Client: A leucine lies among small nonpolar residues on the target's helical face, with charged side chains all around. The target is a hemerythrin-like domain-containing protein from Bacillota.

The target sequence is: MDWMKNYHEDHKAVLILLAKLEGNILDLKAGLATPNTFVEFQEFGDVIRNVIIPHFKNEEEDIYVRVSDTGIKGREFIDKMLQEHEALYALFDNYLEAVKKKDTGSLVEVSGTLDQVLRHHIIKEEDDLPEFLE

The starting minibinder is: SASASEIASLIRRLLSLPDSDIVPGLRSILRAFADAIDDGELFDDDDDDDDDGGSESFVVAVIRWAAERLLENADEFSPETVEAAREILAAL

Backbone model:
């Protein structure tokens, strides 16, 4: 059974969204933002709330439990991944607040940090989760 | 589960809706997903997939959420948009 198949596709979809976010961050930094740019930040926030967060919760209840059950090393890895989820939940809250306030400086800062942290989190899952599920 | 061509078809059904009914941010996201499917970047046809019937993919979850949002606010949209949302959910 290929436990990573669906997660791999989901990771690719999220990376596509992060590439769009990066473009919107660059437009904001360059003074090229339009009203549509802010609508895109808002819509990404809605995707975070309605799709990404539920997806994280599903990982915590499914693949993370399976990896944790493989032994001490799996449990230690999942403890770290759960800490990364907690950090990302906090970044999501800060992102949603920055969008609501339309605070350009905060939005650039928080969305840039969110992009970097989420991208690195996905890479760790792609690189390390399969080692526990063989 | 839905094939890549079926998923792309549902996305393009949403994209066919008027600009007033699909905000530019969601339209931009949906277009990126449809293009990635057409280019083979998402749901590629190296078919080692099994249909586990478990959790839906992220892309399908976005489509479902978009269609459900239309139905939850149905009084703000044309009957054609509301019917399209119903048809999309029925196909999922």
């Amino acid at each position: 059974m290929d436990w990573m198949k669906n997660y791999h596709e989901d990771h690719k979809a999220v990376l596509i969204l992060l590439a769009k976010l990066e473009g919107n961050i660059l437009d904001l930094k360059a003074g090229l933002a339009t009203p549509n740019t802010f609508v895109e930040f808002q819509e990404f926030g809605d995707v975070i709330r309605n799709v990404i967060i539920p997806h994280f919760k599903n990982e915590e209840e499914d693949i993370y439990v399976r990896v944790s059950d493989t032994g001490i090393k799996g449990r230690e890895f999942i403890d770290k991944m759960l800490q990364e989820h907690e950090a990302l939940y906090a970044l999501f809250d800060n992102y949603l607040e920055a969008v609501k306030k339309k605070d350009t400086g905060s939005l650039v800062e928080v969305s840039g940090t969110l992009d970097q942290v989420l991208r690195h989190h996905i890479i760790k899952e792609e690189d390390d989760l399969p080692e526990f599920l063989e | 589960s839905a094939s890549a061509s079926e998923i792309a078809s549902l996305i393009r059904r949403l994209l066919s809706l008027p600009d007033s009914d699909i905000v530019p941010g969601l339209r931009s996201i949906l277009r990126a997903f449809a293009d990635a499917i057409d280019d083979g970047e998402l749901f590629d046809d190296d078919d080692d997939d099994d249909d586990d019937g478990g959790s839906e993919s992220f892309v399908v979850a976005v489509i479902r959420w978009a269609a459900e949002r239309l139905l939850e606010n149905a009084d703000e949209f044309s009957p054609e948009t509301v019917e399209a949302a119903r048809e999309i959910l029925a196909a999922l």

Consultant: All structures and outcomes here are computed, with no experiment behind them. Each trial mutates the binder and is compared with the template, meaning the best design so far.

Client: Where does the first trial, F58P, land relative to the template?

Consultant: Far below it in the predictions. The binder's Phe58, in helix 3, packs against target Asp10, Ala13, Val14, Leu17, Val51 and Ile52, and its backbone hydrogen-bonds to Asp10. Proline leaves no reliable pose, probably because it lacks both the broad ring and a backbone NH.

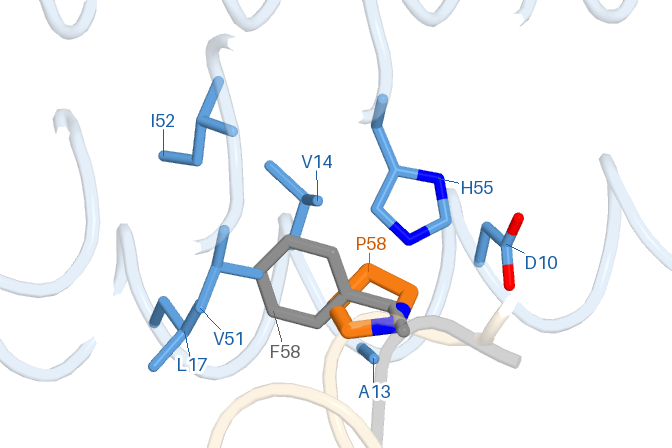
F58P near target Asp10, Leu17 and Val51, with the old side chain gray, the new one orange and target residues blue. Each close-up shows one of several predicted models, with close polar atoms joined by dashes; the text follows the consensus of the predictions, so the two can differ.

Client: Is D44Y a help, a hindrance or neither?

Consultant: A large predicted hindrance. The binder's loop residue Asp44 sits near the like charge of target Glu9. Tyrosine packs against Glu9 instead, but neighbouring Phe43 stops doing so. Relieving the repulsion may not repay that disturbance.

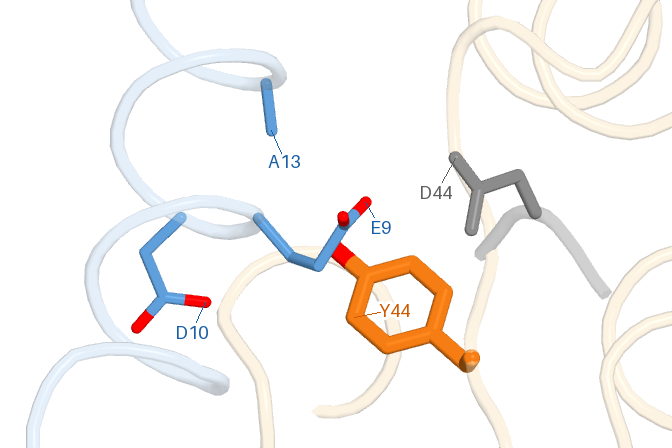
D44Y near target Glu9, Asp10 and Ala13, with the old binder laid onto the new pose.

Client: Does S28W bind more tightly or more loosely?

Consultant: Much more loosely, by prediction. Ser28, in binder helix 2, hydrogen-bonds to target Lys20. With tryptophan the placement becomes uncertain, suggesting that this spot suits a small polar group.

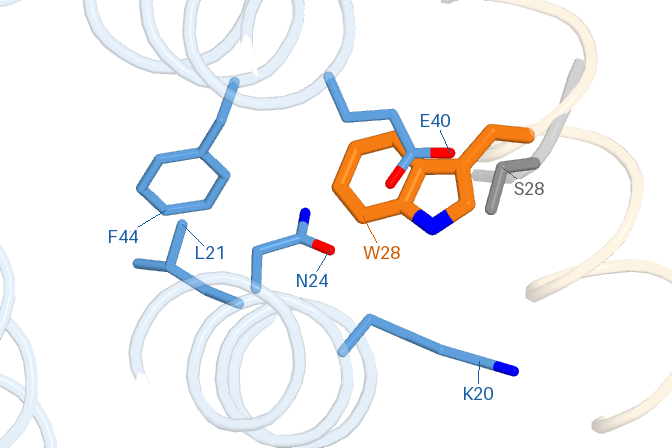
S28W near target Lys20, Leu21 and Glu40.

Client: Is L42V with R69E a favourable change?

Consultant: No, it is predicted to be strongly unfavourable, with no dependable pose. In the binder, loop residue Leu42 rests on target Lys12, Ala13 and Ile16, while helix 3's Arg69 forms salt bridges with Glu43 and Asp46. Valine shortens the reach and glutamate reverses the charge; either could be responsible.

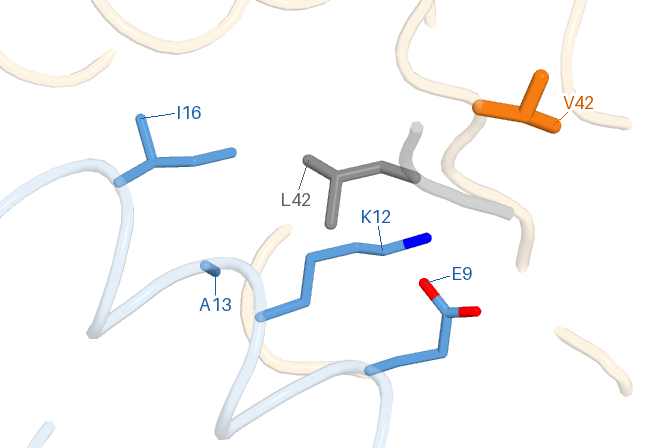
L42V near target Lys12, Ala13 and Ile16.

Client: True or false: F33M with A36P strengthens binding.

Consultant: False; predicted binding gets far weaker. In binder helix 2, Phe33 covers target Ala13, Ile16 and Leu17, and Ala36 grazes Ile16. The variant has no convincing pose. Methionine gives up the flat ring and proline may distort the helix, but their effects cannot be separated.

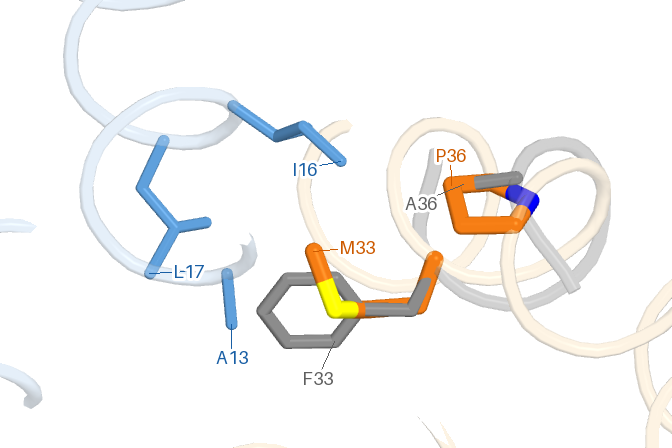
F33M and A36P near target Ala13, Ile16 and Leu17.

Client: True or false: F33G with D50N changes binding very little.

Consultant: False; modelled binding deteriorates sharply, and the pose is again uncertain. Glycine strips away the side chain covering that nonpolar patch. The binder's loop residue Asp50 has no lasting target contact, so I suspect F33G, though it is not tested alone.

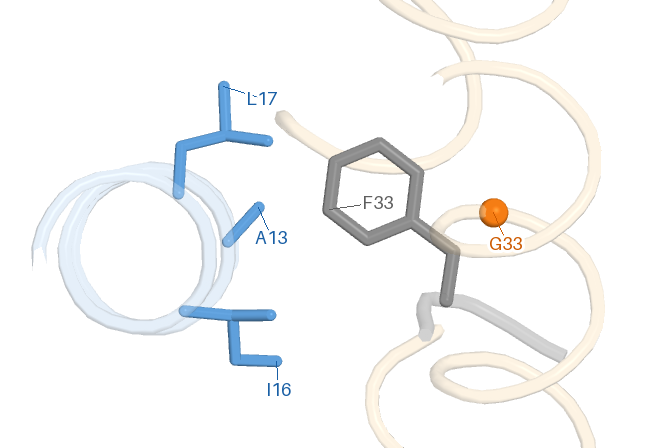
F33G near target Ala13, Ile16 and Leu17, with the variant laid onto the template's pose.

Client: Where does E41Y with L42V land?

Consultant: Far below the template, as computed. The binder's Glu41 hydrogen-bonds through its backbone to target Lys12, beside Leu42's packing, and the variant cannot be placed reliably. Both pairs containing L42V fare badly, which casts suspicion on valine without isolating it.

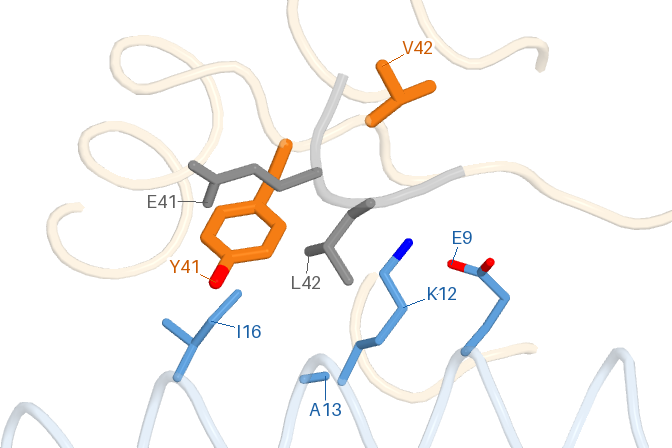
E41Y and L42V near target Glu9, Lys12 and Ile16.

Client: What is your verdict on E41G with D48E?

Consultant: A major hindrance to predicted binding, with no trustworthy pose. Glycine could keep the backbone bond to target Lys12 but may loosen the loop. The binder's Asp48 lies near target Asp2, and glutamate retains that like charge. The contacts do not settle the cause.

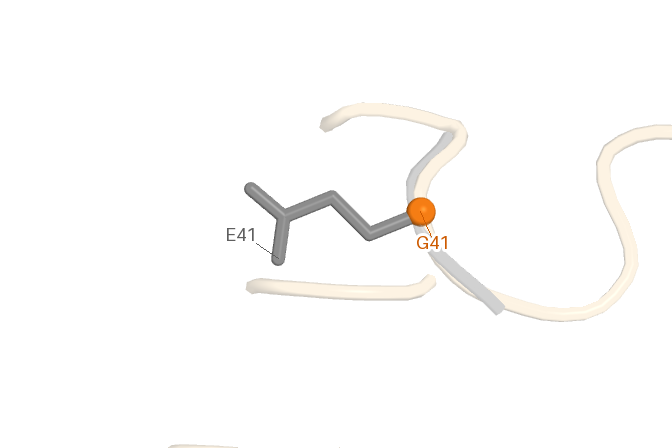
E41G, with no target residue close enough to be drawn.

Client: Does A32I bind more tightly or more loosely?

Consultant: It is expected to bind far more loosely. Ala32, in binder helix 2, only brushes target Ile16 and Lys20. Isoleucine yields no settled pose, so that light contact may conceal a space too tight for a branched side chain.

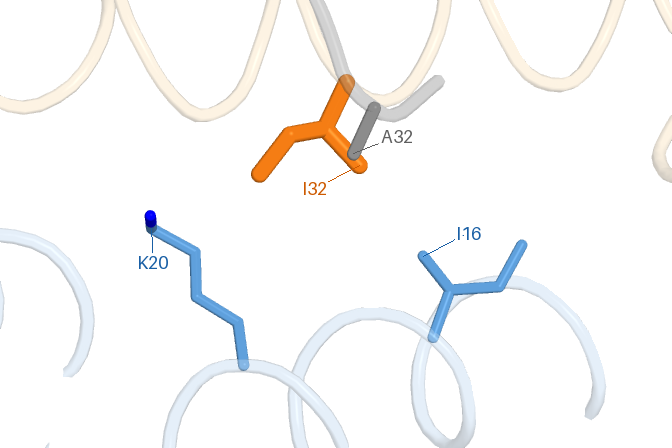
A32I near target Ile16 and Lys20.

Client: Is L26R with W65F favourable?

Consultant: Yes, the prediction improves, and this becomes the template. In binder helix 2, Arg26 keeps leucine's packing on target Glu43 and adds salt bridges to Glu43 and Asp46. In helix 3, Phe65 keeps tryptophan's contacts with Asp46 and Asn50 but loses Val47. The binder's Ile29 now reaches Glu43, while Arg69 loses its bridge there. Positive charge plausibly suits this acidic patch, but neither mutation can claim the gain alone.

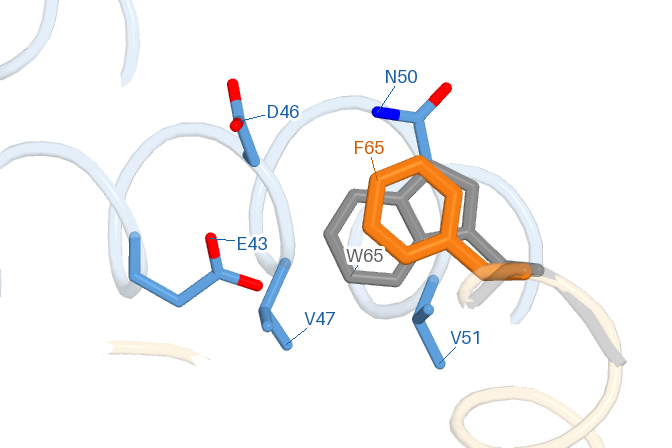
W65F near target Asp46, Val47 and Asn50.

Client: True or false: F58R strengthens binding.

Consultant: False; computed binding is far weaker. The binder's Phe58, which in this template also touches target Val47, occupies a largely nonpolar pocket. Arginine gives no credible pose, presumably because burying its charge there is costly.

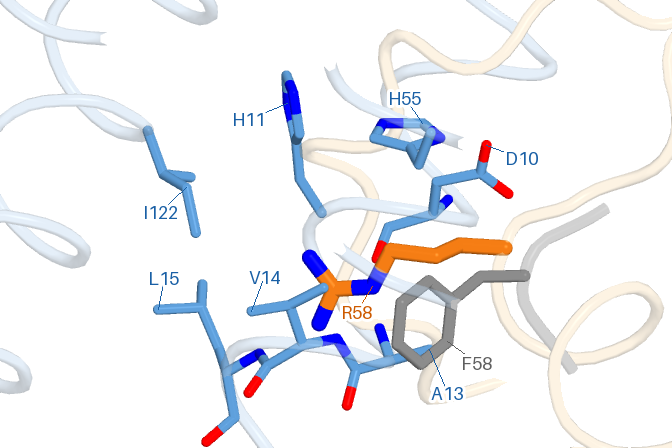
F58R near target Asp10, Val14 and His55, with the variant laid onto the template's pose.

Client: True or false: R26M changes binding very little.

Consultant: True, by prediction, so the template keeps Arg26. Methionine still packs on target Glu43 but cannot bridge to it or Asp46. The binder's Arg69 regains its Glu43 bridge, while Ile29 loses contact with Glu43 and Phe58 with Val47. The gains and losses may cancel.

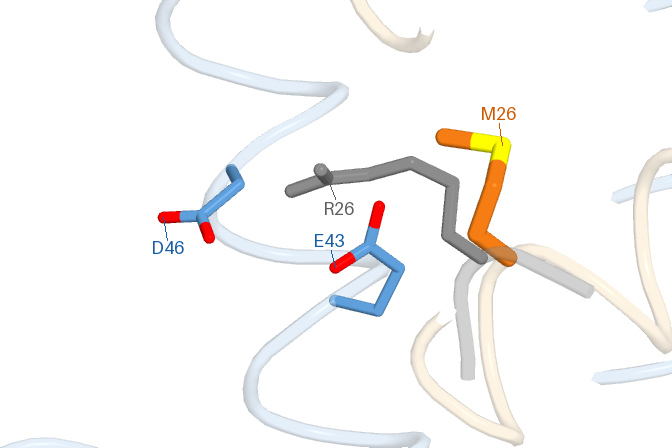
R26M near target Glu43 and Asp46.

Client: Where does V23N land?

Consultant: Above the template in the predictions, so it is carried forward. Val23, in the loop before binder helix 2, hardly reaches target Glu43. Asparagine hydrogen-bonds to it and packs on Val39, although the binder's Arg26 loses its bridge to Asp46. An amide seems a better partner for that carboxylate than valine's methyl groups.

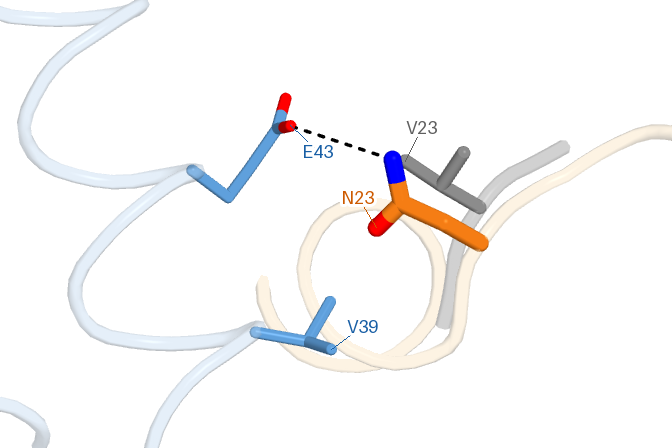
V23N near target Val39 and Glu43.

Client: Is F58Y a help, a hindrance or neither?

Consultant: A severe predicted hindrance. Tyrosine adds only a hydroxyl to the binder's Phe58, yet the pose becomes unreliable. The pocket around target Val14, Leu17 and Val51 apparently demands a close match in both shape and nonpolar character.

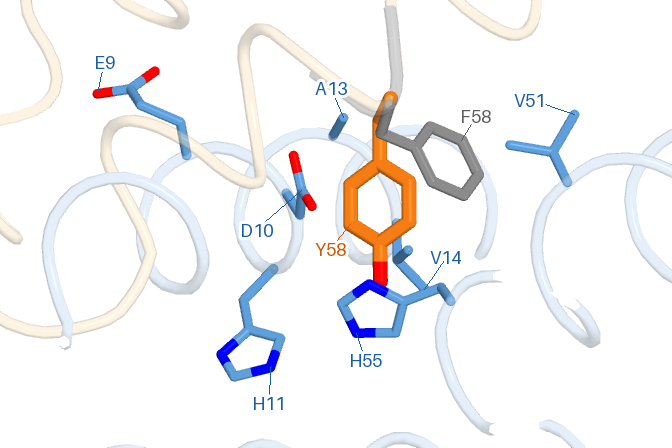
F58Y near target Asp10, Val14 and Val51, with the variant laid onto the template's pose.

Client: Does G25S with V59T bind more tightly or more loosely?

Consultant: Far more loosely, as modelled, with no clear placement. Gly25, in binder helix 2, skims target Val39, Glu40 and Glu43, while Val59, in helix 3, skims Ala13. Serine adds bulk and threonine adds polarity, but such faint contacts do not explain the drop.

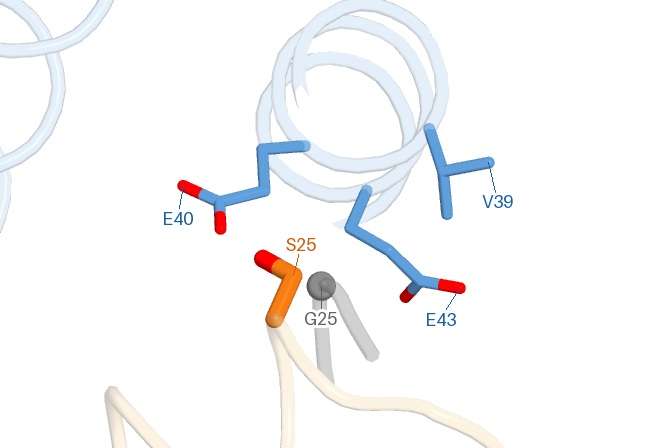
G25S near target Val39, Glu40 and Glu43.

Client: Is D51G favourable?

Consultant: It is predicted to be neutral, and the template stays. The binder's loop residue Asp51 hydrogen-bonds to target Asn6, whereas glycine makes no consistent contact. That bond appears dispensable.

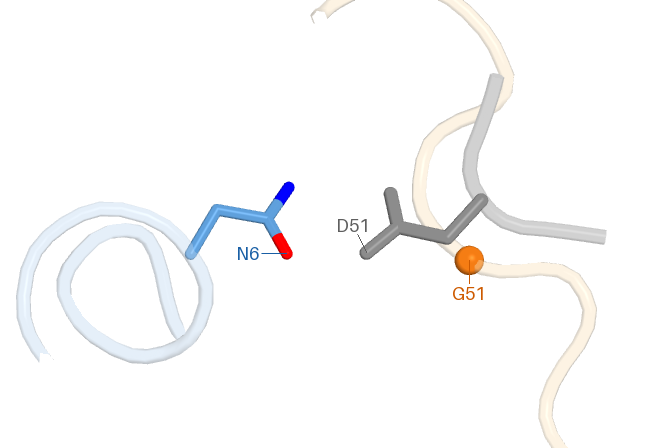
D51G near target Asn6.

Client: True or false: R26M, now alongside Asn23, strengthens binding.

Consultant: True; predicted binding improves, and it is kept. Methionine preserves the packing on target Glu43. The binder's Arg69 again takes over the salt bridge there, while Ala61 loses contact with target Val51. In this template Arg26 has no Asp46 bridge to give up and Asn23 already bonds to Glu43, which may be why a previously neutral mutation now helps.

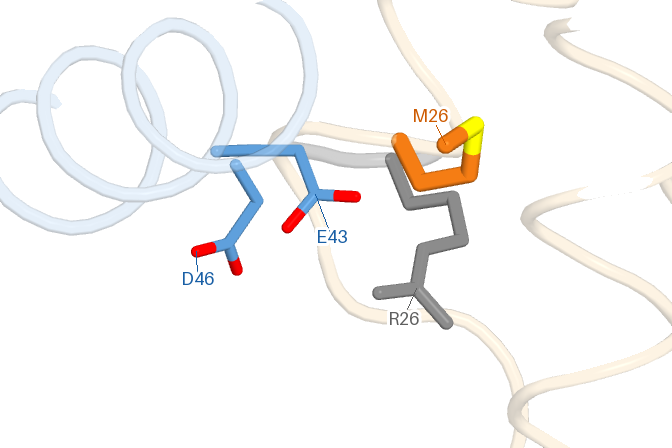
R26M near target Glu43 and Asp46.

Client: Which design is best overall?

Consultant: That last variant, which differs from the start by V23N, L26M and W65F. It ranks far above the starting design and has a confidently predicted interface.

Its sequence is: SASASEIASLIRRLLSLPDSDINPGMRSILRAFADAIDDGELFDDDDDDDDDGGSESFVVAVIRFAAERLLENADEFSPETVEAAREILAAL

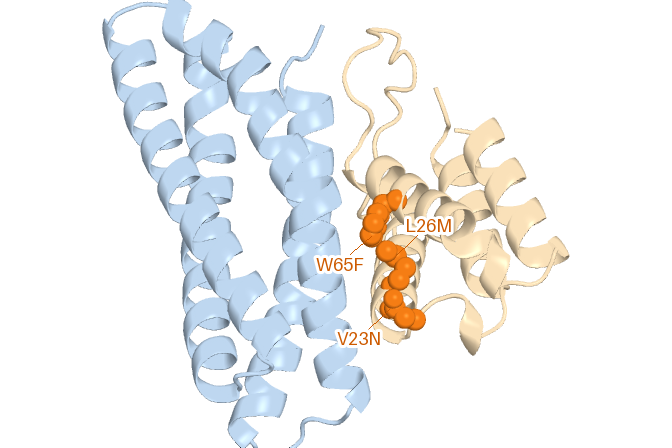
The whole final complex, with the target pale blue, the binder pale orange and side chains that differ from the start as orange spheres.

Client: What does this target want from a binder?

Consultant: The predictions favour nonpolar packing at the centre. Binder position 58 wants phenylalanine against target Val14, Leu17, Val51 and Ile52. Phe33 and Leu42 cover Ala13 and Ile16 and look worth keeping, though they are only mutated in pairs.

At the target's acidic patch, Glu43 and Asp46, the favoured binder combines Asn23 for hydrogen bonding, Met26 and Phe65 for packing, and Arg69 for salt bridges. A further positive charge at position 26 appears unnecessary. Near target Lys20, small residues are preferred, namely the binder's Ser28 and Ala32.

The predictions argue against proline, arginine or tyrosine at binder position 58, added bulk at 28 or 32, and tyrosine at 44. They also suggest caution with loop positions 41 and 42, which hold target Lys12.